# Side-chain changes in a minibinder against a DUF1493 family protein

The starting design was a 91-residue minibinder with three helices, modelled against a DUF1493 family protein from Sphingobacteriaceae.

Target sequence: MVQIMDTRLIDLLQEYNSTDKALDENVRLYHDLNIYGDDAIELLNCFEEQFKVDLSRFCFTDYFPSEGDWILPSLFRFLTGKKPKEYKQLTLSDLNKAINISYLE

Starting design: SEEEERAAFAELFTAFLMDPDKARFTRFVLEQRAMAVEERDDLKRILAKLQGEPGSSVTKKRIKRVKRKIAIEKRRIAFYDRLLAAIKAAQ

Modelled complex:
């Protein structure tokens, strides 16, 4: 068995999973599990506290839309004639690596 | 917020009025609405599944979050319906 998935981490993510998708190492928190806004903030706060991971350099807005962005990705194109903001992917594997090195960037 | 929603509506309707391809704009809004309906219905299915499970603290939290996301999708659908109604009235 590949030792890359902490069962406590899986349990934490499952609390915030509003889908029926399975949690594997490649699953993306926002893009696959639809975790964003206040839920993402709460999840990462719990993650930081439970696993003692330094998030001081983590740029939240690069990875997650806010609750107020609920219509924006596609419609933003029409408002501005520009591409909607693309959010960086954050996976279960990324979080597990962060546990091992004690920080997430 | 209601204020952010009003501003988004005004900007989108103005963009519609200025768009040389109004039919393409309308089809895009219809597609976004269809996606929101599909997501709402998928969340309702997930909610029913969770409500059939034994009550645990994890399951209760998941139910609360799914209900909130259903409300978000319903607000999206309502927003798109208002926009589509305004588009129809302008033609």

All structures and binding changes described here were computed, and none was measured.

Helix 3 of the binder spanned two kinds of target surface. Its Lys61, Arg65 and Arg68 formed salt bridges with an acidic patch comprising target Glu15, Asp39 and Glu42, while its Arg62 and Lys69 hydrogen-bonded to the target backbone. Farther along, binder Phe79 and Tyr80, with Leu12 of helix 1 and Phe28 of helix 2, covered a hydrophobic patch comprising target Trp70, Ile71, Leu75 and Phe78. Each variant was built on and compared with the working design, meaning the best design up to that point.

## 1. R65E

The predicted verdict on R65E was much worse binding. In helix 3 of the binder, Arg65 had formed salt bridges with target Asp39 and Glu42, rested against Tyr16 and hydrogen-bonded to the backbone of Glu15. The glutamate variant could not be placed reliably on the target, so its contacts were unknown. A negative charge facing the acidic patch probably caused repulsion. The change was discarded.

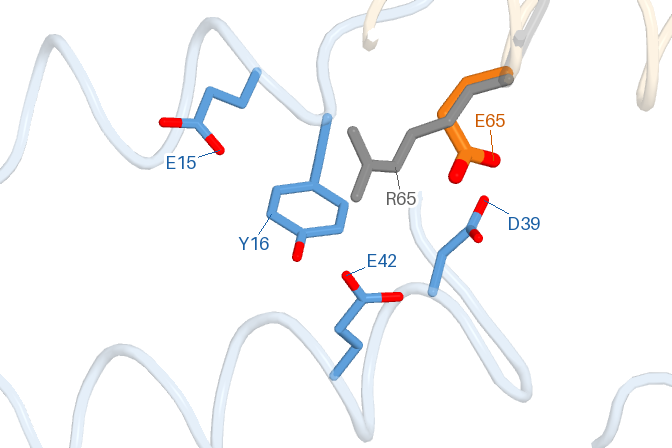
R65E, with the old binder side chain in gray, the new one in orange and target Glu15, Tyr16, Asp39 and Glu42 in blue. Throughout, dashed lines are the polar contacts of just the one model drawn; the text counts only contacts that most of the models share.

## 2. Y80F

The Y80F variant showed essentially unchanged predicted binding. At this helix 3 position, phenylalanine lay against target Leu75 as tyrosine had, suggesting that the hydroxyl mattered little. Binder Arg24 gained contact with target Phe78, and binder Arg68 paired with target Glu67, without evident net benefit. The working design kept Tyr80.

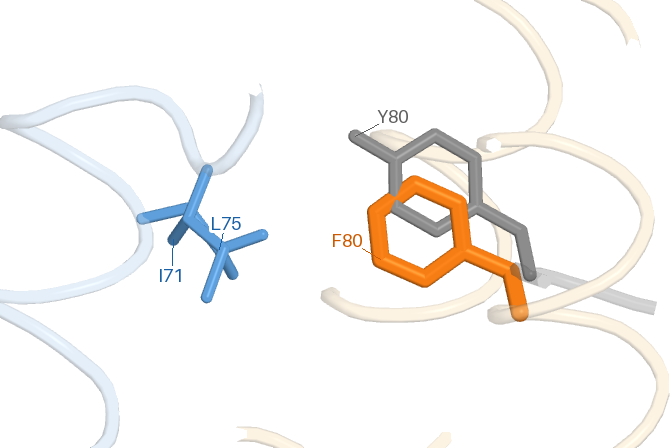
Y80F in the binder, beside target Ile71 and Leu75.

## 3. R62K

The R62K variant was predicted to bind less tightly than the working design. Arg62, in helix 3 of the binder, had hydrogen-bonded to the backbone of target Gln14 and Asn17, whereas lysine kept only the bond to Gln14. Binder Lys69 also lost contact with target Ser18, and binder Arg76 lost its backbone bond to target Trp70. Because charge was conserved, the likely difference was the ability of arginine's branched guanidinium group to bridge separate carbonyls. Arg62 was retained.

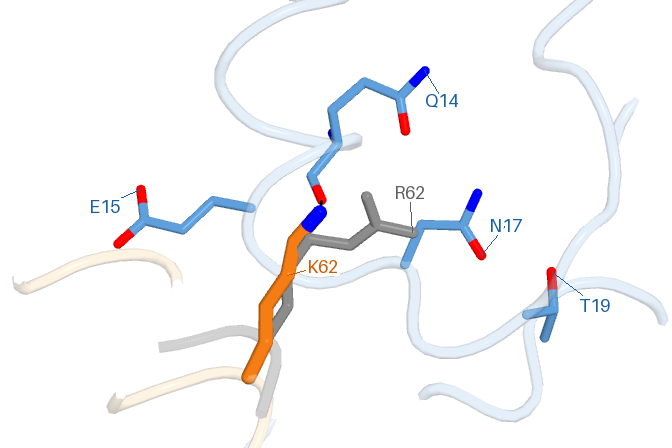
R62K in the binder, with target Gln14, Glu15, Asn17 and Thr19.

## 4. F28V/R62K

The binder was altered by F28V/R62K, and its modelled grip on the target loosened. Phe28, in helix 2 of the binder, had covered target Ser74, Leu75 and Phe78, a surface that the smaller valine would probably fill less well. However, no dependable arrangement of the complex emerged, and R62K had already been unfavorable alone, so the effect of F28V could not be separated. Neither change was kept.

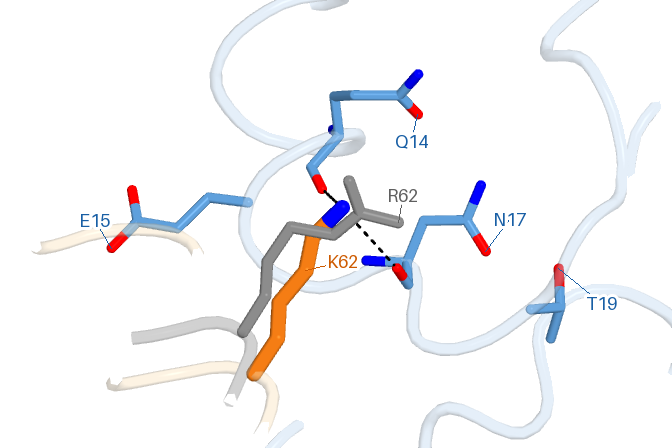
The R62K change of F28V/R62K, with target Gln14, Glu15, Asn17 and Thr19.

## 5. I46N

The computed annotation for I46N was affinity-reducing. Binder Ile46, in helix 2, had rested against Thr19 in a target loop. Asparagine kept that contact, reached target Asp20 and hydrogen-bonded to the backbone of target Ser18, but the neighboring salt bridge between binder Arg45 and target Asp20 disappeared. The new hydrogen bond may not have repaid that loss and the cost of stripping water from an amide. The working design was unchanged.

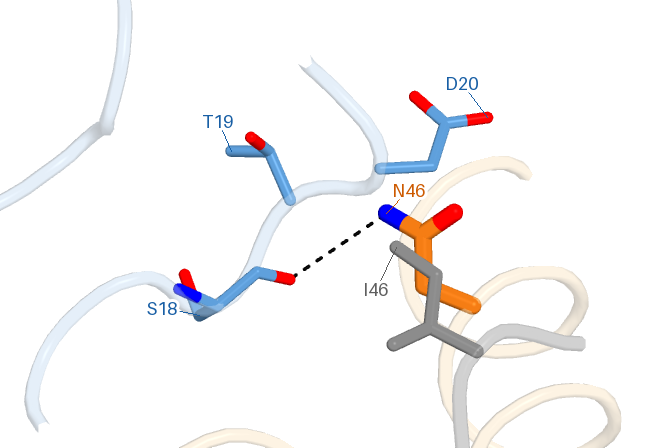
I46N in the binder, next to target Ser18, Thr19 and Asp20.

## 6. K61R

Variant K61R was predicted to be affinity-preserving. In helix 3 of the binder, arginine maintained the lysine's salt bridge with target Glu15 and also nestled against that residue. Elsewhere, binder Ile46 and Ile72 reached target Asp20 and Glu67, respectively, while binder Arg76 lost its backbone bond to target Trp70. Either positive side chain appeared adequate, and Lys61 stayed.

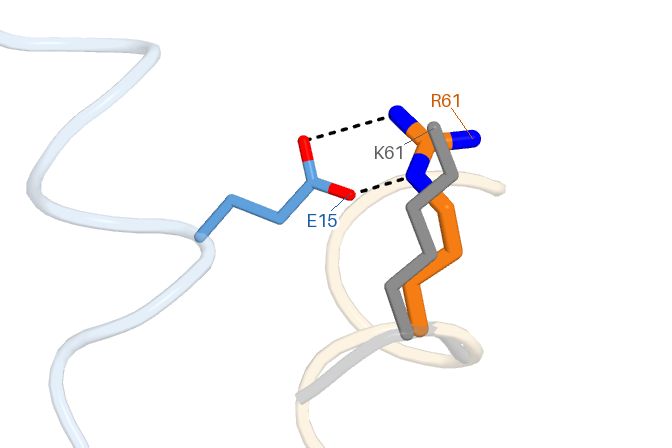
K61R in the binder, with target Glu15.

## 7. K69T

For K69T, the computed verdict was worsened binding. From helix 3, binder Lys69 had lain along target Ser18 and donated a hydrogen bond to the backbone of target Asn34. Threonine only grazed Ser18 and was probably too short to reach the Asn34 loop. A new contact between binder Ile46 and target Asp20 did not compensate, and the change was dropped.

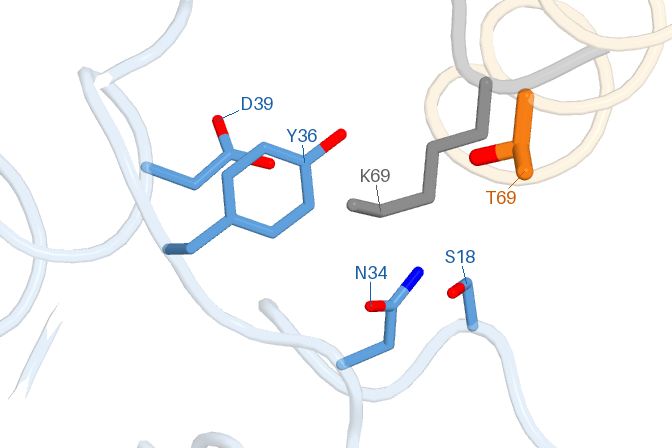
K69T in the binder, among target Ser18, Asn34, Tyr36 and Asp39.

## 8. R62T/R68N

The R62T/R68N variant showed reduced predicted binding. Both changes shortened side chains and removed positive charge from helix 3. Binder Thr62 lacked the arginine's backbone hydrogen bonds and merely brushed target Glu15 and Asn17. Binder Asn68 made no lasting contact where arginine had paired with target Asp39, and the salt bridge between binder Lys61 and target Glu15 also vanished. Either change could have contributed, and neither was carried forward.

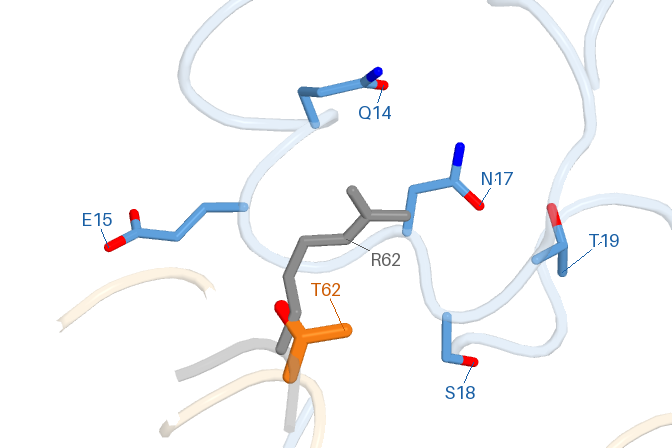
The R62T change of R62T/R68N, with target Gln14, Glu15, Asn17, Ser18 and Thr19.

## 9. Y80L

The Y80L variant was predicted to bind far more tightly than the working design. Binder Tyr80 had contacted target Leu75, whereas leucine settled against target Ile71. The other helices also engaged more of the hydrophobic patch: binder Asp19 met target Leu79, binder Arg24 met target Phe78, and binder Phe25 met target Leu75. Binder Arg76 lost its backbone bond to target Trp70.

Since removing only the hydroxyl had made little difference, the gain probably came from replacing the bulky ring with a smaller, branched side chain that let the surrounding surfaces fit together. This variant became the working design.

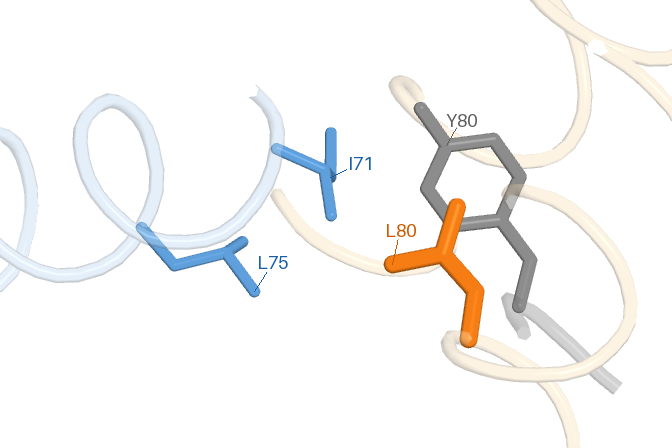
Y80L in the binder, beside target Ile71 and Leu75.

## 10. R65V

The binder was altered by R65V, which tightened its predicted grip. In the working design, binder Arg65 had formed salt bridges with target Glu15, Asp39 and Glu42 and a hydrogen bond with Tyr16. Valine simply sat against Tyr16. Binder Lys61 switched its salt bridge from target Glu15 to Glu42 and also met Tyr16, while binder Val58 reached target Gln14. Binder Lys69 lost its pairing with target Asp39.

Salt bridges can yield little net benefit when their charged groups must shed water, and a compact nonpolar contact may have avoided that cost. This suggested that R65E had suffered from its negative charge more than from the loss of arginine. R65V joined Y80L in the working design.

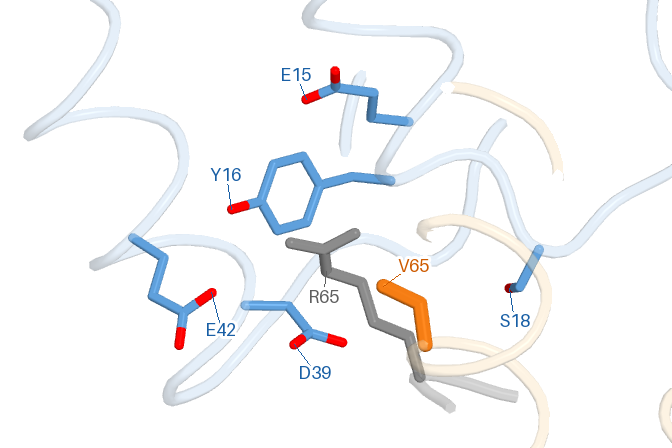
R65V in the binder, with target Glu15, Tyr16, Ser18, Asp39 and Glu42.

## 11. I46L/K64E

The predicted annotation for I46L/K64E was affinity-enhancing. Binder Ile46 had touched target Thr19 and Asp20, and leucine shifted along the loop to Ser18 and Thr19. Binder Lys69 moved its packing from target Ser18 to Tyr36. Position 64, in helix 3 of the binder, had no persistent target contact as either lysine or glutamate. A better nonpolar fit at position 46 was plausible, but neither change was tested alone, and an indirect effect of the charge reversal remained possible. Both entered the working design.

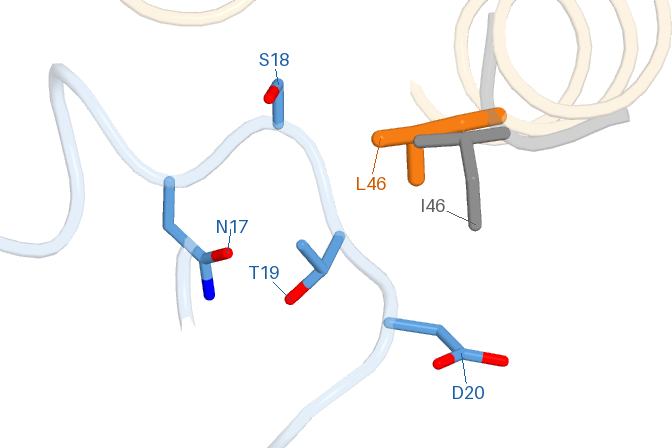
The I46L change of I46L/K64E, with target Asn17, Ser18, Thr19 and Asp20.

## 12. R24F

Variant R24F was computed to be affinity-lowering. Arg24, in helix 2 of the binder, had lain against target Phe78, but phenylalanine hardly reached that ring, and the binder shifted on the target. Binder Phe25 and Phe28 gained target Leu79, and binder Leu12 exchanged target Ile71 for Phe76. Binder Glu11 and Ala15 lost target Leu72 and Leu75, respectively. The change appeared to unseat helix 1 and was not kept.

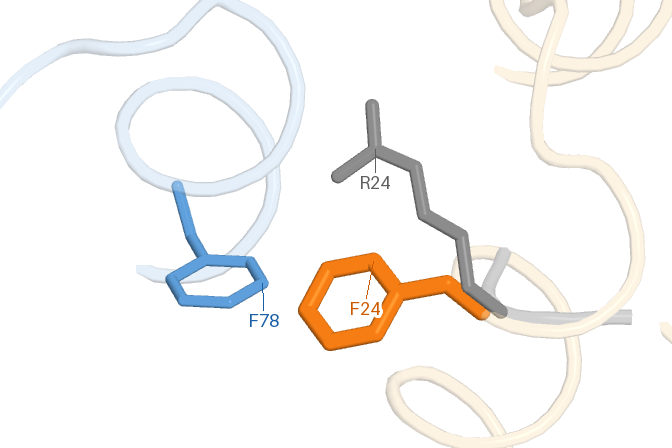
R24F near target Phe78, with the old binder superimposed on the new pose.

## 13. L43M

The modelled verdict on L43M was weaker binding. At this helix 2 position, both leucine and methionine made only marginal contact with target Ser18, so the local contacts did not explain the result. The effect may have been indirect: binder Glu11, Leu12 and Ala15 again lost their respective contacts with target Leu72, Ile71 and Leu75, although other contacts formed. Leu43 was retained.

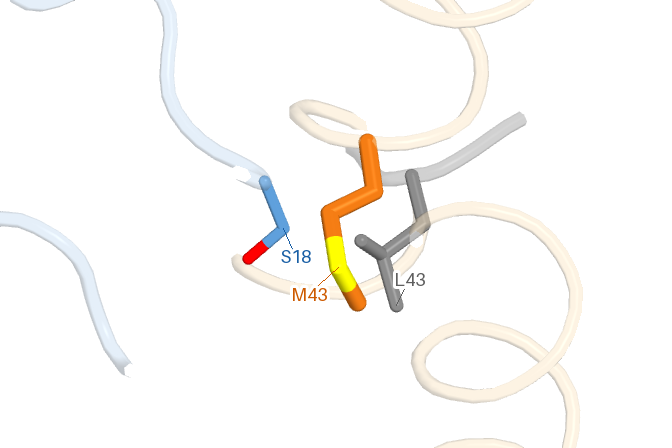
L43M in the binder, near target Ser18.

## 14. R68E

The R68E variant showed reduced binding in the prediction. Binder Arg68, in helix 3, had formed salt bridges with target Asp39 and Glu42. Glutamate removed them and placed a negative charge close to Asp39, making repulsion and lost pairing the likely causes. Contacts from binder Phe25 to target Phe78 and from binder Ile72 to target Glu67 also disappeared. The working design kept Arg68.

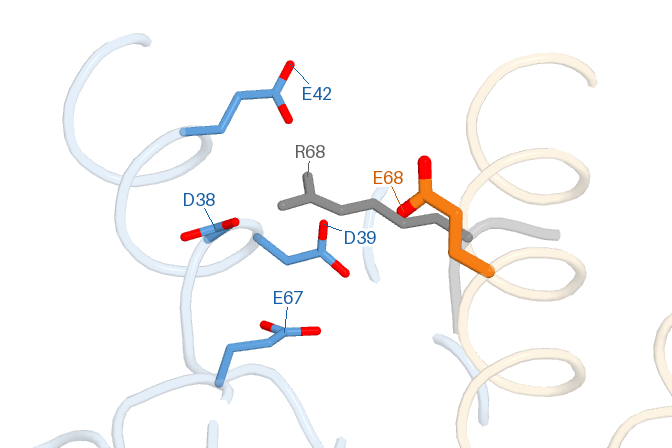
R68E in the binder, with target Asp38, Asp39, Glu42 and Glu67.

## 15. A86K

The A86K variant was expected to bind about as tightly as the working design. Position 86 lay near the end of the binder's helix 3, where neither alanine nor lysine engaged the target consistently. The added charge was probably too remote to matter, and the change was not adopted.

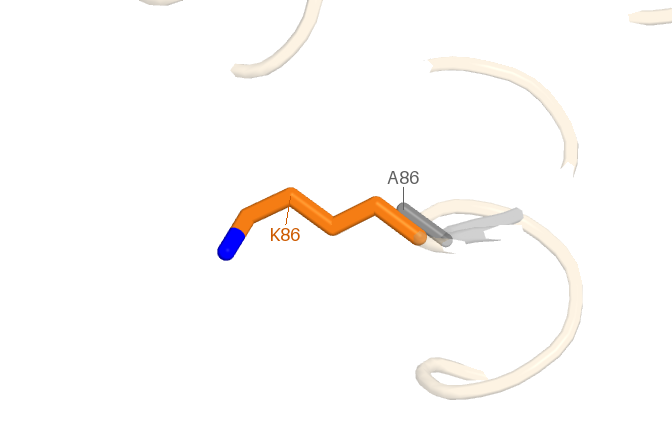
A86K in the binder, with no target residue near enough to be drawn.

## 16. K69R

The binder was altered by K69R, and its computed grip stayed about the same. Binder Lys69 had hydrogen-bonded to target Ser18 and the backbone of Asn34 while leaning on Tyr36. Arginine stayed against Tyr36 and traded those bonds for a hydrogen bond to that residue and a salt bridge with target Asp39. The exchange appeared roughly even, suggesting that either long, basic side chain suited the site. Lys69 remained.

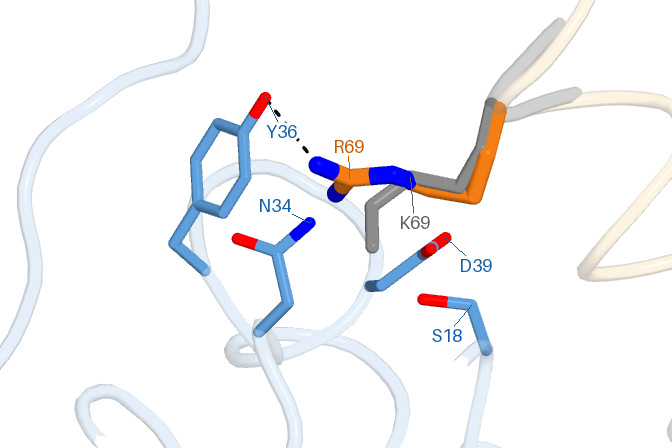
K69R in the binder, among target Ser18, Asn34, Tyr36 and Asp39.

## 17. R24M

The modelled annotation for R24M was affinity-reducing. Methionine did not sustain the contact that binder Arg24 had made with target Phe78, and the binder again changed position. Binder Leu12 left target Ile71 and Leu75 for Phe76, and binder Glu11 lost target Leu72, although binder Arg76 gained interactions with target Trp70 and Ile71. Together with R24F, this suggested that arginine offered something the nonpolar replacements lacked, possibly attraction between its positive charge and the aromatic ring. The change was discarded.

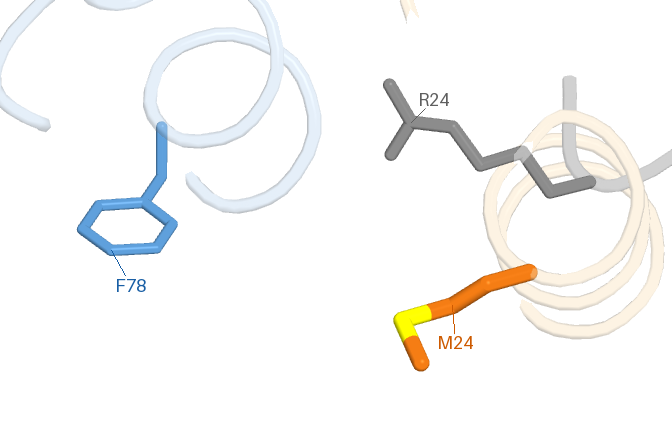
R24M near target Phe78, with the old binder superimposed on the new pose.

## The final design and the target's preferences

The best design overall was variant 11, which carried I46L/K64E/R65V/Y80L. It was predicted to bind far better than the starting design, and its interface was modelled with confidence.

Final design: SEEEERAAFAELFTAFLMDPDKARFTRFVLEQRAMAVEERDDLKRLLAKLQGEPGSSVTKKRIEVVKRKIAIEKRRIAFLDRLLAAIKAAQ

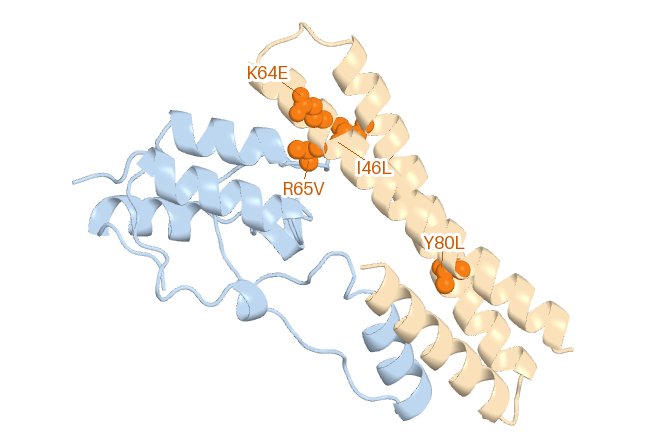
The final complex, with the target in pale blue, the binder in pale orange and the side chains changed by I46L/K64E/R65V/Y80L as orange spheres.

At the target's hydrophobic patch, the predictions favored a close fit over bulk. Binder Leu12, Phe25, Phe28 and Phe79 covered this surface, and position 80 did best with leucine, which finally rested against target Trp70. Binder position 24, beside target Phe78, favored arginine over phenylalanine or methionine.

At the acidic patch and neighboring loops, the predictions favored long, basic binder side chains: arginine at 62 for backbone hydrogen bonds, arginine at 68 for salt bridges, and lysine or arginine at 61 and 69. Nonpolar contacts also had a place there, with valine at 65 against target Tyr16 and an aliphatic residue at 46 against target Thr19, although leucine was tested only alongside K64E. The predictions argued against acidic residues at binder positions 65 and 68, shortened side chains at 62 and 69, asparagine at 46 and methionine at 43.